Mutational analysis of a minibinder against a PEBP-like protein

The target was a PEBP-like protein from Extremaceae, with the sequence: MATVEAALAFVQTSSTPKLTVSFDGKVVGNGEHIPKAETHVAPTVSLTSPGSDTYLALCVDLDAPFISFPFLSPILHWLQPGLRAGATSSSESGATELTASDTPYVFDYRGAGPPPGAAPHRYVFLLYRQPEGFEGKVFGQPDEGQKVGLMKRVRYDFGGLVARAGLGEPVAGSWVVSN

The starting design was a 77-residue minibinder, with the sequence: QSLKELKRLVKKFYNIIIRFEETIMENRGEIDEKTEEEIEKEFAKELKKVMKELRKFAEKGKGEEIKKELEKLAKEQ

In silico complex, binder last:
Amino acid sequence: MATVEAALAFVQTSSTPKLTVSFDGKVVGNGEHIPKAETHVAPTVSLTSPGSDTYLALCVDLDAPFISFPFLSPILHWLQPGLRAGATSSSESGATELTASDTPYVFDYRGAGPPPGAAPHRYVFLLYRQPEGFEGKVFGQPDEGQKVGLMKRVRYDFGGLVARAGLGEPVAGSWVVSN
Amino acid sequence: QSLKELKRLVKKFYNIIIRFEETIMENRGEIDEKTEEEIEKEFAKELKKVMKELRKFAEKGKGEEIKKELEKLAKEQ
């Protein structure tokens, strides 16, 4: 989809507002490599001056199963509405952590999983301002506690999500490579 | 005949993925590192063979049919 390709161009442009992505305290991004074993737990995400807005984060793998033949991509690894700065959150280094509190995921976070021997895959993280009236159930939110299976994530209609939800352009993003 | 071959390859691909998830994910931490690495190497070899054949179908515009077959197999669980 042209929207996925535009998202990649967005995160690779040097003037793009950066989404701070941290795995277990380690900040990564800007095309840096992170071993897949270090990505098994959902990252924390932070944004400079988030105000009182509500945000939606997502993550896609562009190179599954192999960069030379990415037939399964985009694979949706995460879709999390309800991200906000806390009422008493303080900024460190200019970025404020966003948390979903009690807002359930639409797609639970699934860590990087390139097949053994694969070249690193590109993982793109995007942050959108969440539209008023967003409803996770319309976009496949599972029953409480259920995880979303791999087959619902492969060849995900990212452009359709963006259009149907009215997400517009992302406000920030980042990318990493992992294997 | 061509559709039959596509379905066979998609089923083989699906079974490889499921077997890897069951073997590695359910036993991570209980298998020594050397054994786990050898299992991952064999999985990668099987996967590359099937993907080479599936690529031929995708290059002929059959990607939607591959996705439909994967979704069908996932529902049968």

All structures and binding effects were computed rather than measured, and may be mistaken.

The first mutation, R55Y, replaced an arginine in helix 2 of the starting design, which had no reliable placement on the target and hence no assignable contacts. The variant showed essentially unchanged predicted binding. It could not be placed either, and the starting sequence remained the working design.

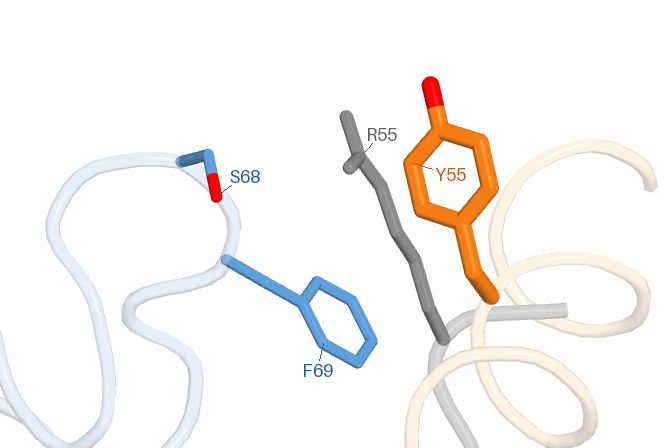
R55Y beside target S68 and F69, with the old side chain in gray, the new one in orange and target residues in blue. Here and below, any dashes link polar atoms that lie close in one sampled model; only those that persist from model to model count as bonds in the text.

F13G removed an aromatic side chain, likewise without assignable contacts, from helix 1. Relative to the working design, it was predicted to bind about the same. Its position on the target remained uncertain, and it was not kept.

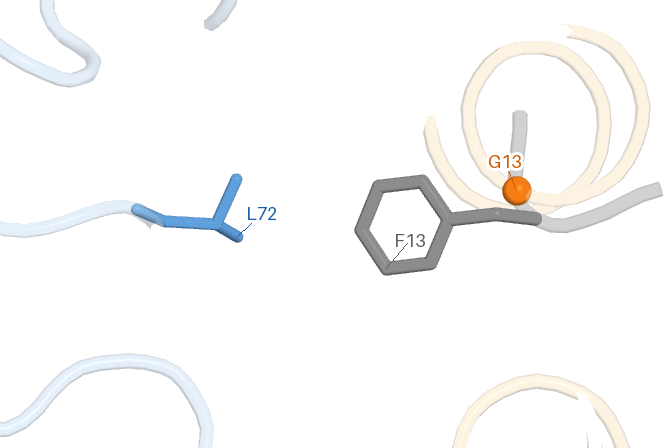
F13G beside target L72.

F13L replaced the same phenylalanine with leucine. The predicted outcome for engagement of the target was a large improvement. The binder now adopted a well-defined pose, although L13 only grazed target L72, too little contact to explain the gain. Since glycine had not helped, removing the ring was apparently insufficient; leucine may have fitted better while still supporting the helix. This variant became the working design.

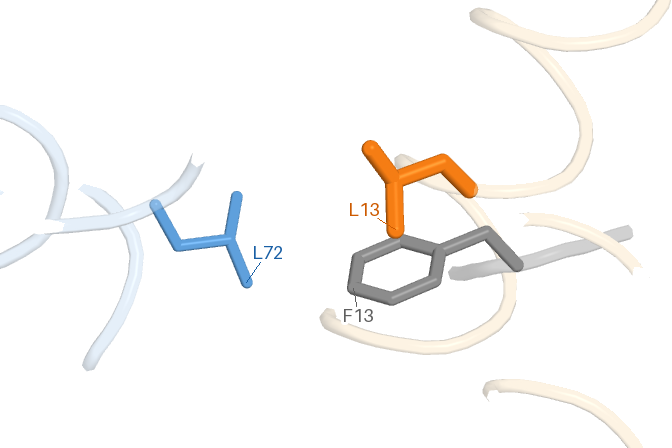
F13L beside target L72.

I17M/R55E/I66F altered all three helices. Binder I17 had rested against target L72, L150 and M151, R55 against target F69, and I66 against target F71. The variant showed greatly reduced predicted binding. It had no reliable pose, perhaps because several hydrophobic contacts were disturbed together, but no single mutation could be blamed.

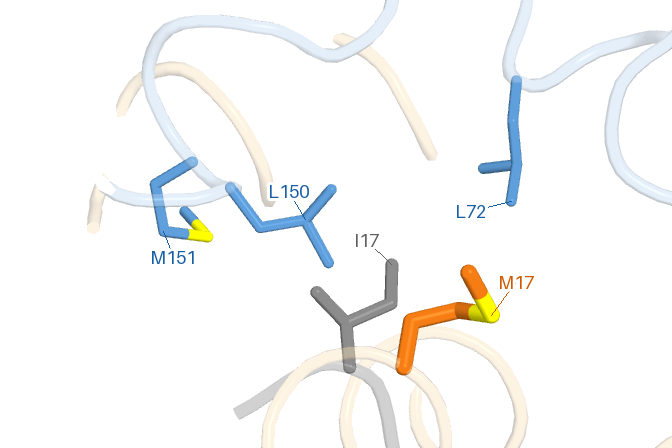
I17M beside target L72, L150 and M151.

I66F was then made alone, enlarging the helix 3 residue that lay against target F71. Relative to the working design, it was expected to bind far worse. The new ring still met F71, but binder L47 lost its contact with target F66, suggesting that the added bulk disturbed packing elsewhere.

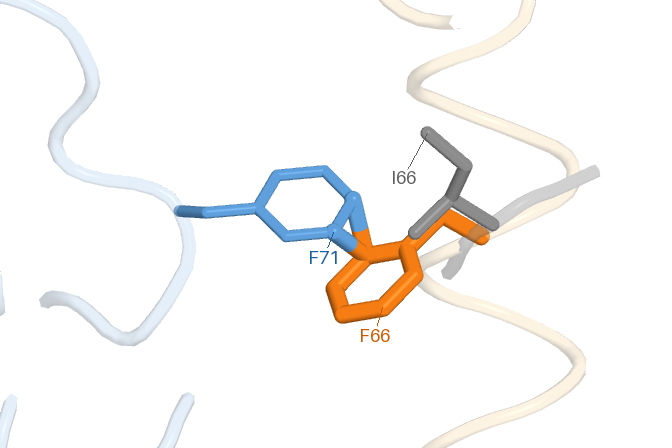
I66F beside target F71.

E40I replaced a helix 2 glutamate that contacted target P116. The computed outcome was a large loss of binding. The variant could not be placed with confidence, so its contacts offered no explanation.

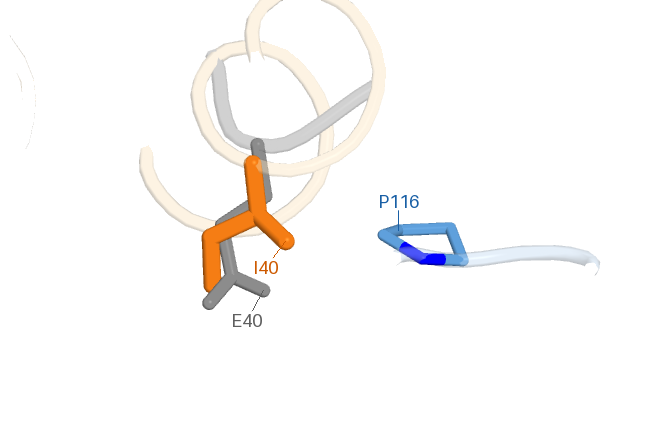
E40I beside target P116, with the variant laid onto the earlier design's pose.

K67E reversed the charge of a helix 3 lysine that lay against target R155, which is also positive. The variant showed improved predicted binding. E67 retained the packing and formed a salt bridge with R155, so the gain probably came from turning repulsion into attraction. K67E joined F13L in the working design.

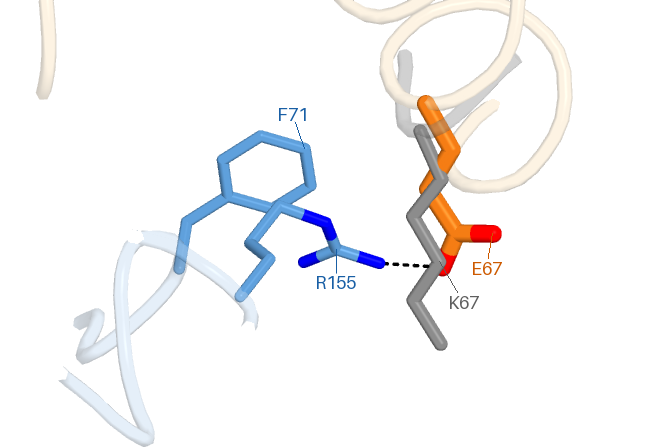
K67E beside target F71 and R155.

K48S shortened a helix 2 residue that touched target F66. Relative to the working design, it was predicted to bind about equally well. Serine still reached F66, suggesting that this contact needed neither length nor charge. The mutation was not carried forward.

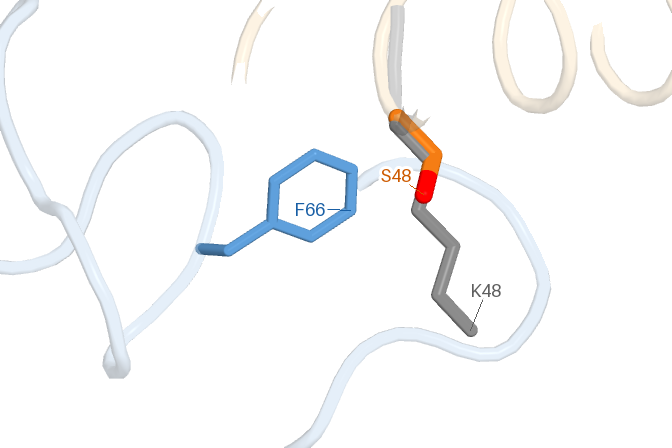
K48S beside target F66.

E21H/R28S/R55F replaced three charged residues. E21, in helix 1, had formed a salt bridge with target R110 and a hydrogen bond to the backbone of target L150. The binder's loop residue R28 had brushed target H40, and R55 had lain against target S68 and F69. The predicted outcome for engagement was a large loss. No dependable pose remained. Removal of the E21 carboxylate was a plausible cause, though inseparable from the other two changes.

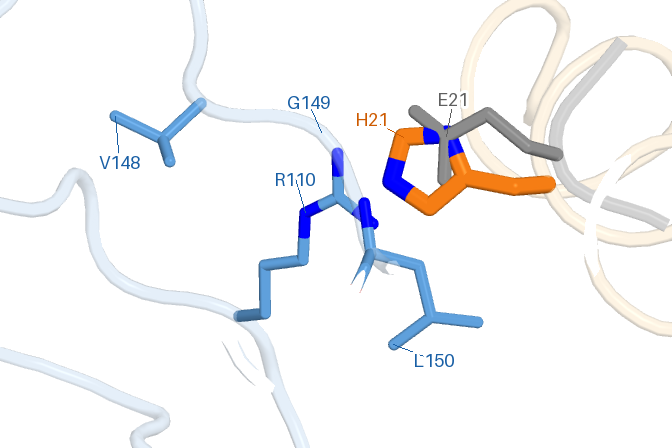
E21H beside target R110, V148, G149 and L150, with the variant laid onto the earlier design's pose.

I18K placed a charge in helix 1, where isoleucine had lightly touched target M151. The variant showed reduced predicted binding. The binder took up a different pose, with K18 against target F69 and F71, possibly because a charged group was poorly accommodated beside the methionine.

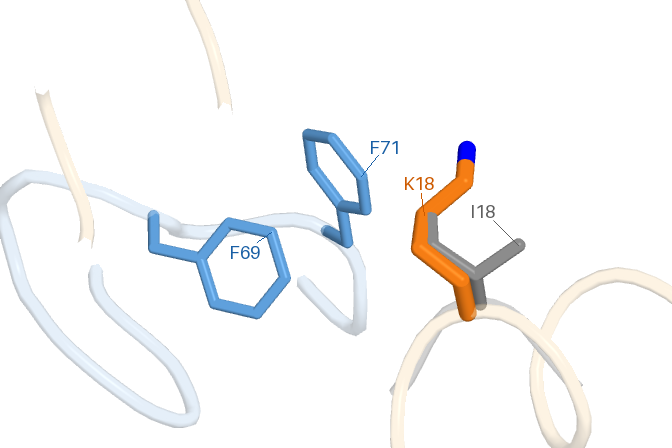
I18K beside target F69 and F71, with the old binder laid onto the new pose.

I17L/A44V/I66V made three conservative exchanges. I17 had contacted target L72, L150 and M151, A44 had grazed target F66, P115 and P116, and I66 had met target F71. Relative to the working design, the variant was expected to bind far worse. L17 kept its partners and V44 packed against both prolines, but V66 made no stable contact. Binder L13, M51 and L54 gained contacts with target F71, while binder K41, L47 and R55 lost theirs with target P116, F66 and S68, respectively. Small changes in shape seemed together to have shifted packing across the interface.

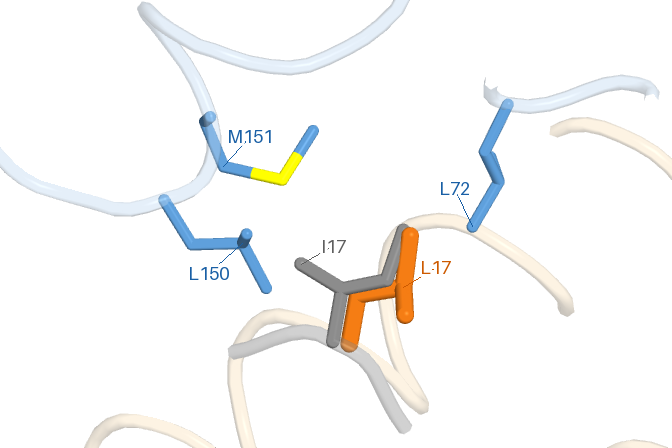
I17L beside target L72, L150 and M151.

M51A truncated a helix 2 methionine that spanned target P65, F66 and F69. The modelled outcome was a large loss of binding. Alanine touched target F66 and F71 but not P65 or F69. Among other rearrangements, binder R55, I66 and L70 parted from target S68, F71 and M151, respectively. The long side chain had probably filled a space against this hydrophobic loop that repacking could not make good.

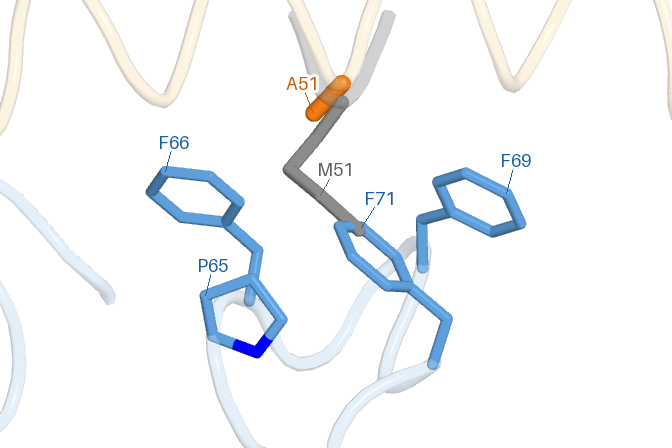
M51A beside target P65, F66, F69 and F71.

E67P replaced the glutamate paired with target R155. The variant showed greatly reduced predicted binding. Proline still touched R155 but could not form the salt bridge, and binder R55 lost contact with target S68. Lacking a backbone amide hydrogen, proline may also have distorted helix 3.

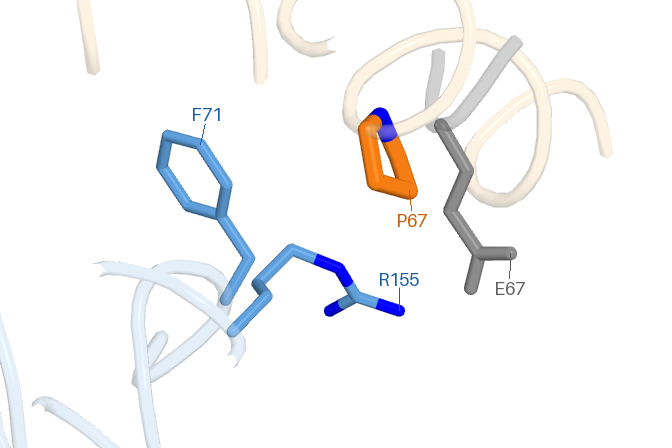
E67P beside target F71 and R155.

E21D/K48R/R55K changed three side chains while preserving their charges. E21 had engaged target R110 and the L150 backbone, K48 had touched target F66, and R55 had lain against target S68 and F69. Relative to the working design, the variant was predicted to bind better. D21 kept both polar interactions and added packing against target G149 and L150. R48 remained on target F66, while K55 stayed against target F69 and formed a hydrogen bond to the backbone of target S68. A closer fit at binder position 21 or the new hydrogen bond could have explained the gain, but neither was tested alone. All three mutations entered the working design.

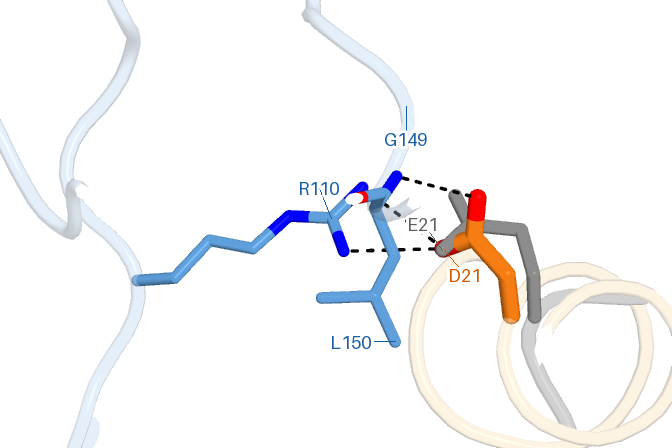
E21D beside target R110, G149 and L150.

In I17V/I39K/L70I, the original I17 had spanned target L72, L150 and M151, I39 had made no lasting contact, and L70 had met target M151. The predicted outcome for engagement was a large loss. V17 reached only target L150, K39 remained without a partner, and I70 lay against target F71 and R155. Binder L54 and Q77 gained contacts with target F69 and M151, respectively, while binder E67 lost its packing on R155. Both the shorter reach of valine and the change at position 70 may have contributed.

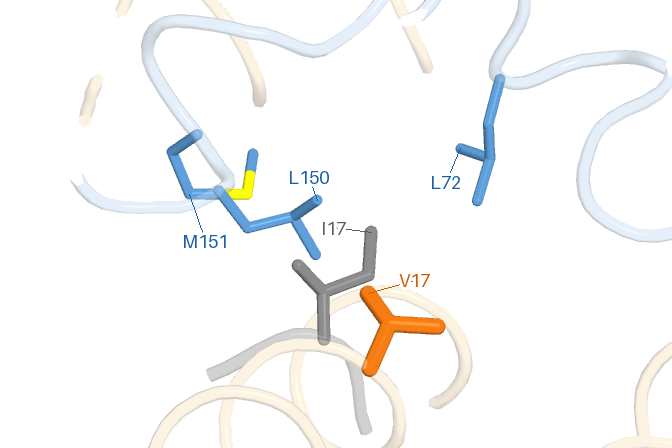
I17V beside target L72, L150 and M151.

E71D shortened a helix 3 glutamate that had no consistent contact with the target. The variant showed reduced predicted binding. D71 formed a salt bridge with target R155, but binder E67 lost its own. The two acids appeared to compete for one arginine, with the new pairing the less favorable.

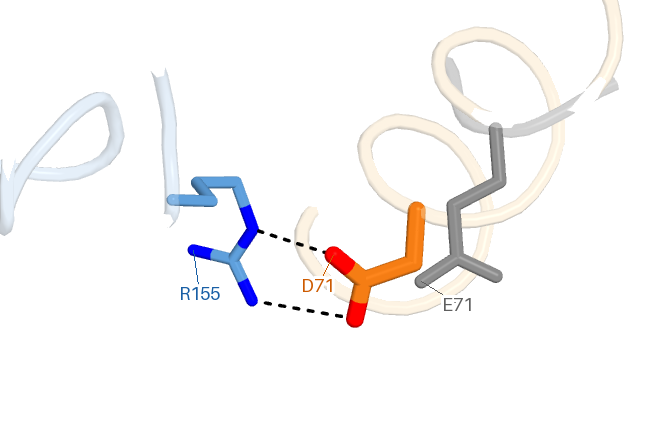
E71D beside target R155.

L70I was next made alone, at the helix 3 leucine that rested on target M151. Relative to the working design, it was expected to bind far worse. Isoleucine contacted target F71 instead, suggesting that branching nearer the backbone directed the side chain away from M151. This mutation could thus have accounted for much of the loss with I17V/I39K/L70I, leaving the effect of I17V unresolved.

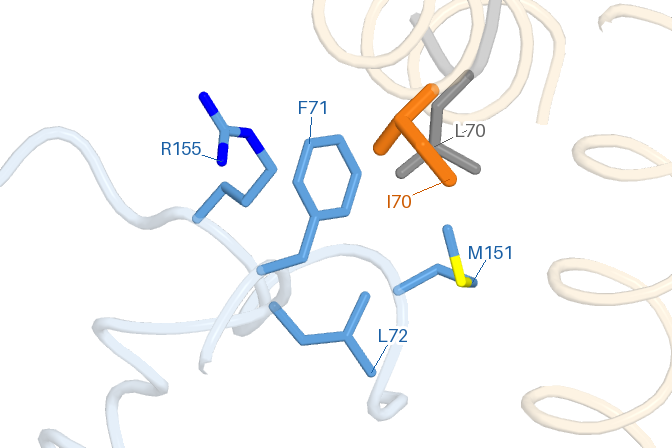
L70I beside target F71, L72, M151 and R155.

F20H/L47E/G63D introduced a polar or charged residue into each helix. F20 had skimmed target L150, L47 had packed against target P65 and F66, and G63 had just reached target F71. The computed outcome was a large loss of binding. No reliable pose was found. Placing carboxylates against hydrophobic target residues was a likely cost, although the three effects could not be separated.

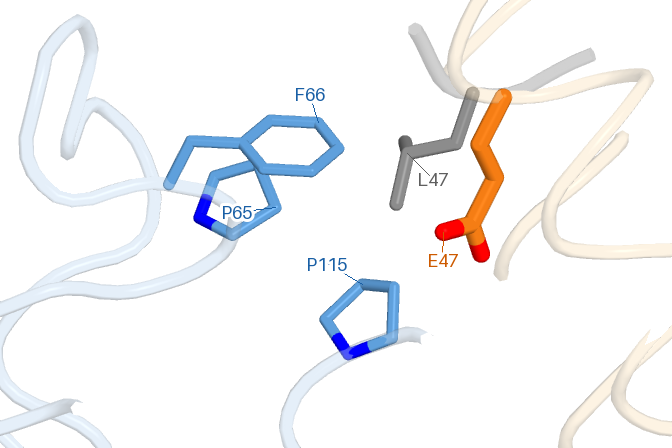
L47E beside target P65, F66 and P115.

The best design overall carried F13L/E21D/K48R/R55K/K67E. It had a confidently modelled interface and was predicted to bind far better than the starting design. Its sequence was: QSLKELKRLVKKLYNIIIRFDETIMENRGEIDEKTEEEIEKEFAKELRKVMKELKKFAEKGKGEEIEKELEKLAKEQ

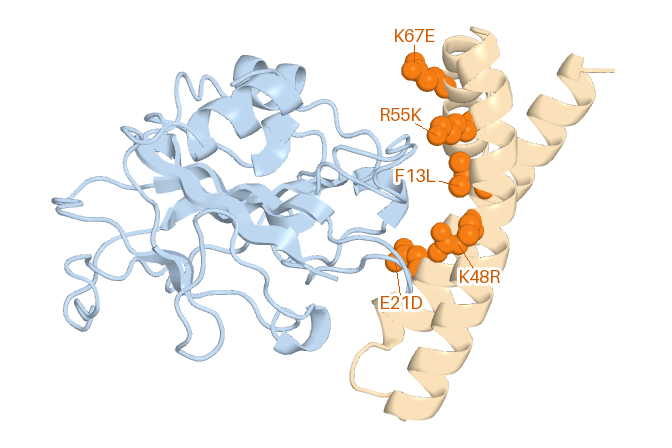
The final complex, with the target in pale blue, the binder in pale orange and side chains that differ from the start as orange spheres.

Taken together, the predictions favored a binder that covered two hydrophobic stretches of the target with closely fitted side chains. Binder L47, M51, A58 and I66 lay across target P65, F66, F69 and F71, and binder L13 met target F71 and L72. Binder Y14, I17, I18 and L70 gathered around target M151, with I17 also reaching target L72 and L150. Single mutations supported leucine over phenylalanine or glycine at binder position 13, methionine over alanine at 51, isoleucine over phenylalanine at 66, and leucine over isoleucine at 70.

Around this core, the predictions favored an acid at binder position 67 facing target R155, and retention of binder E40 beside target P116. Aspartate at binder position 21, facing target R110, and lysine at 55, reaching the backbone of target S68, were supported only as part of a combination, while position 48 appeared tolerant. The changes to avoid in the binder were a positive charge at 18 or 67, proline at 67, a competing aspartate at 71 and, less certainly, acidic residues against the target's aromatic loop.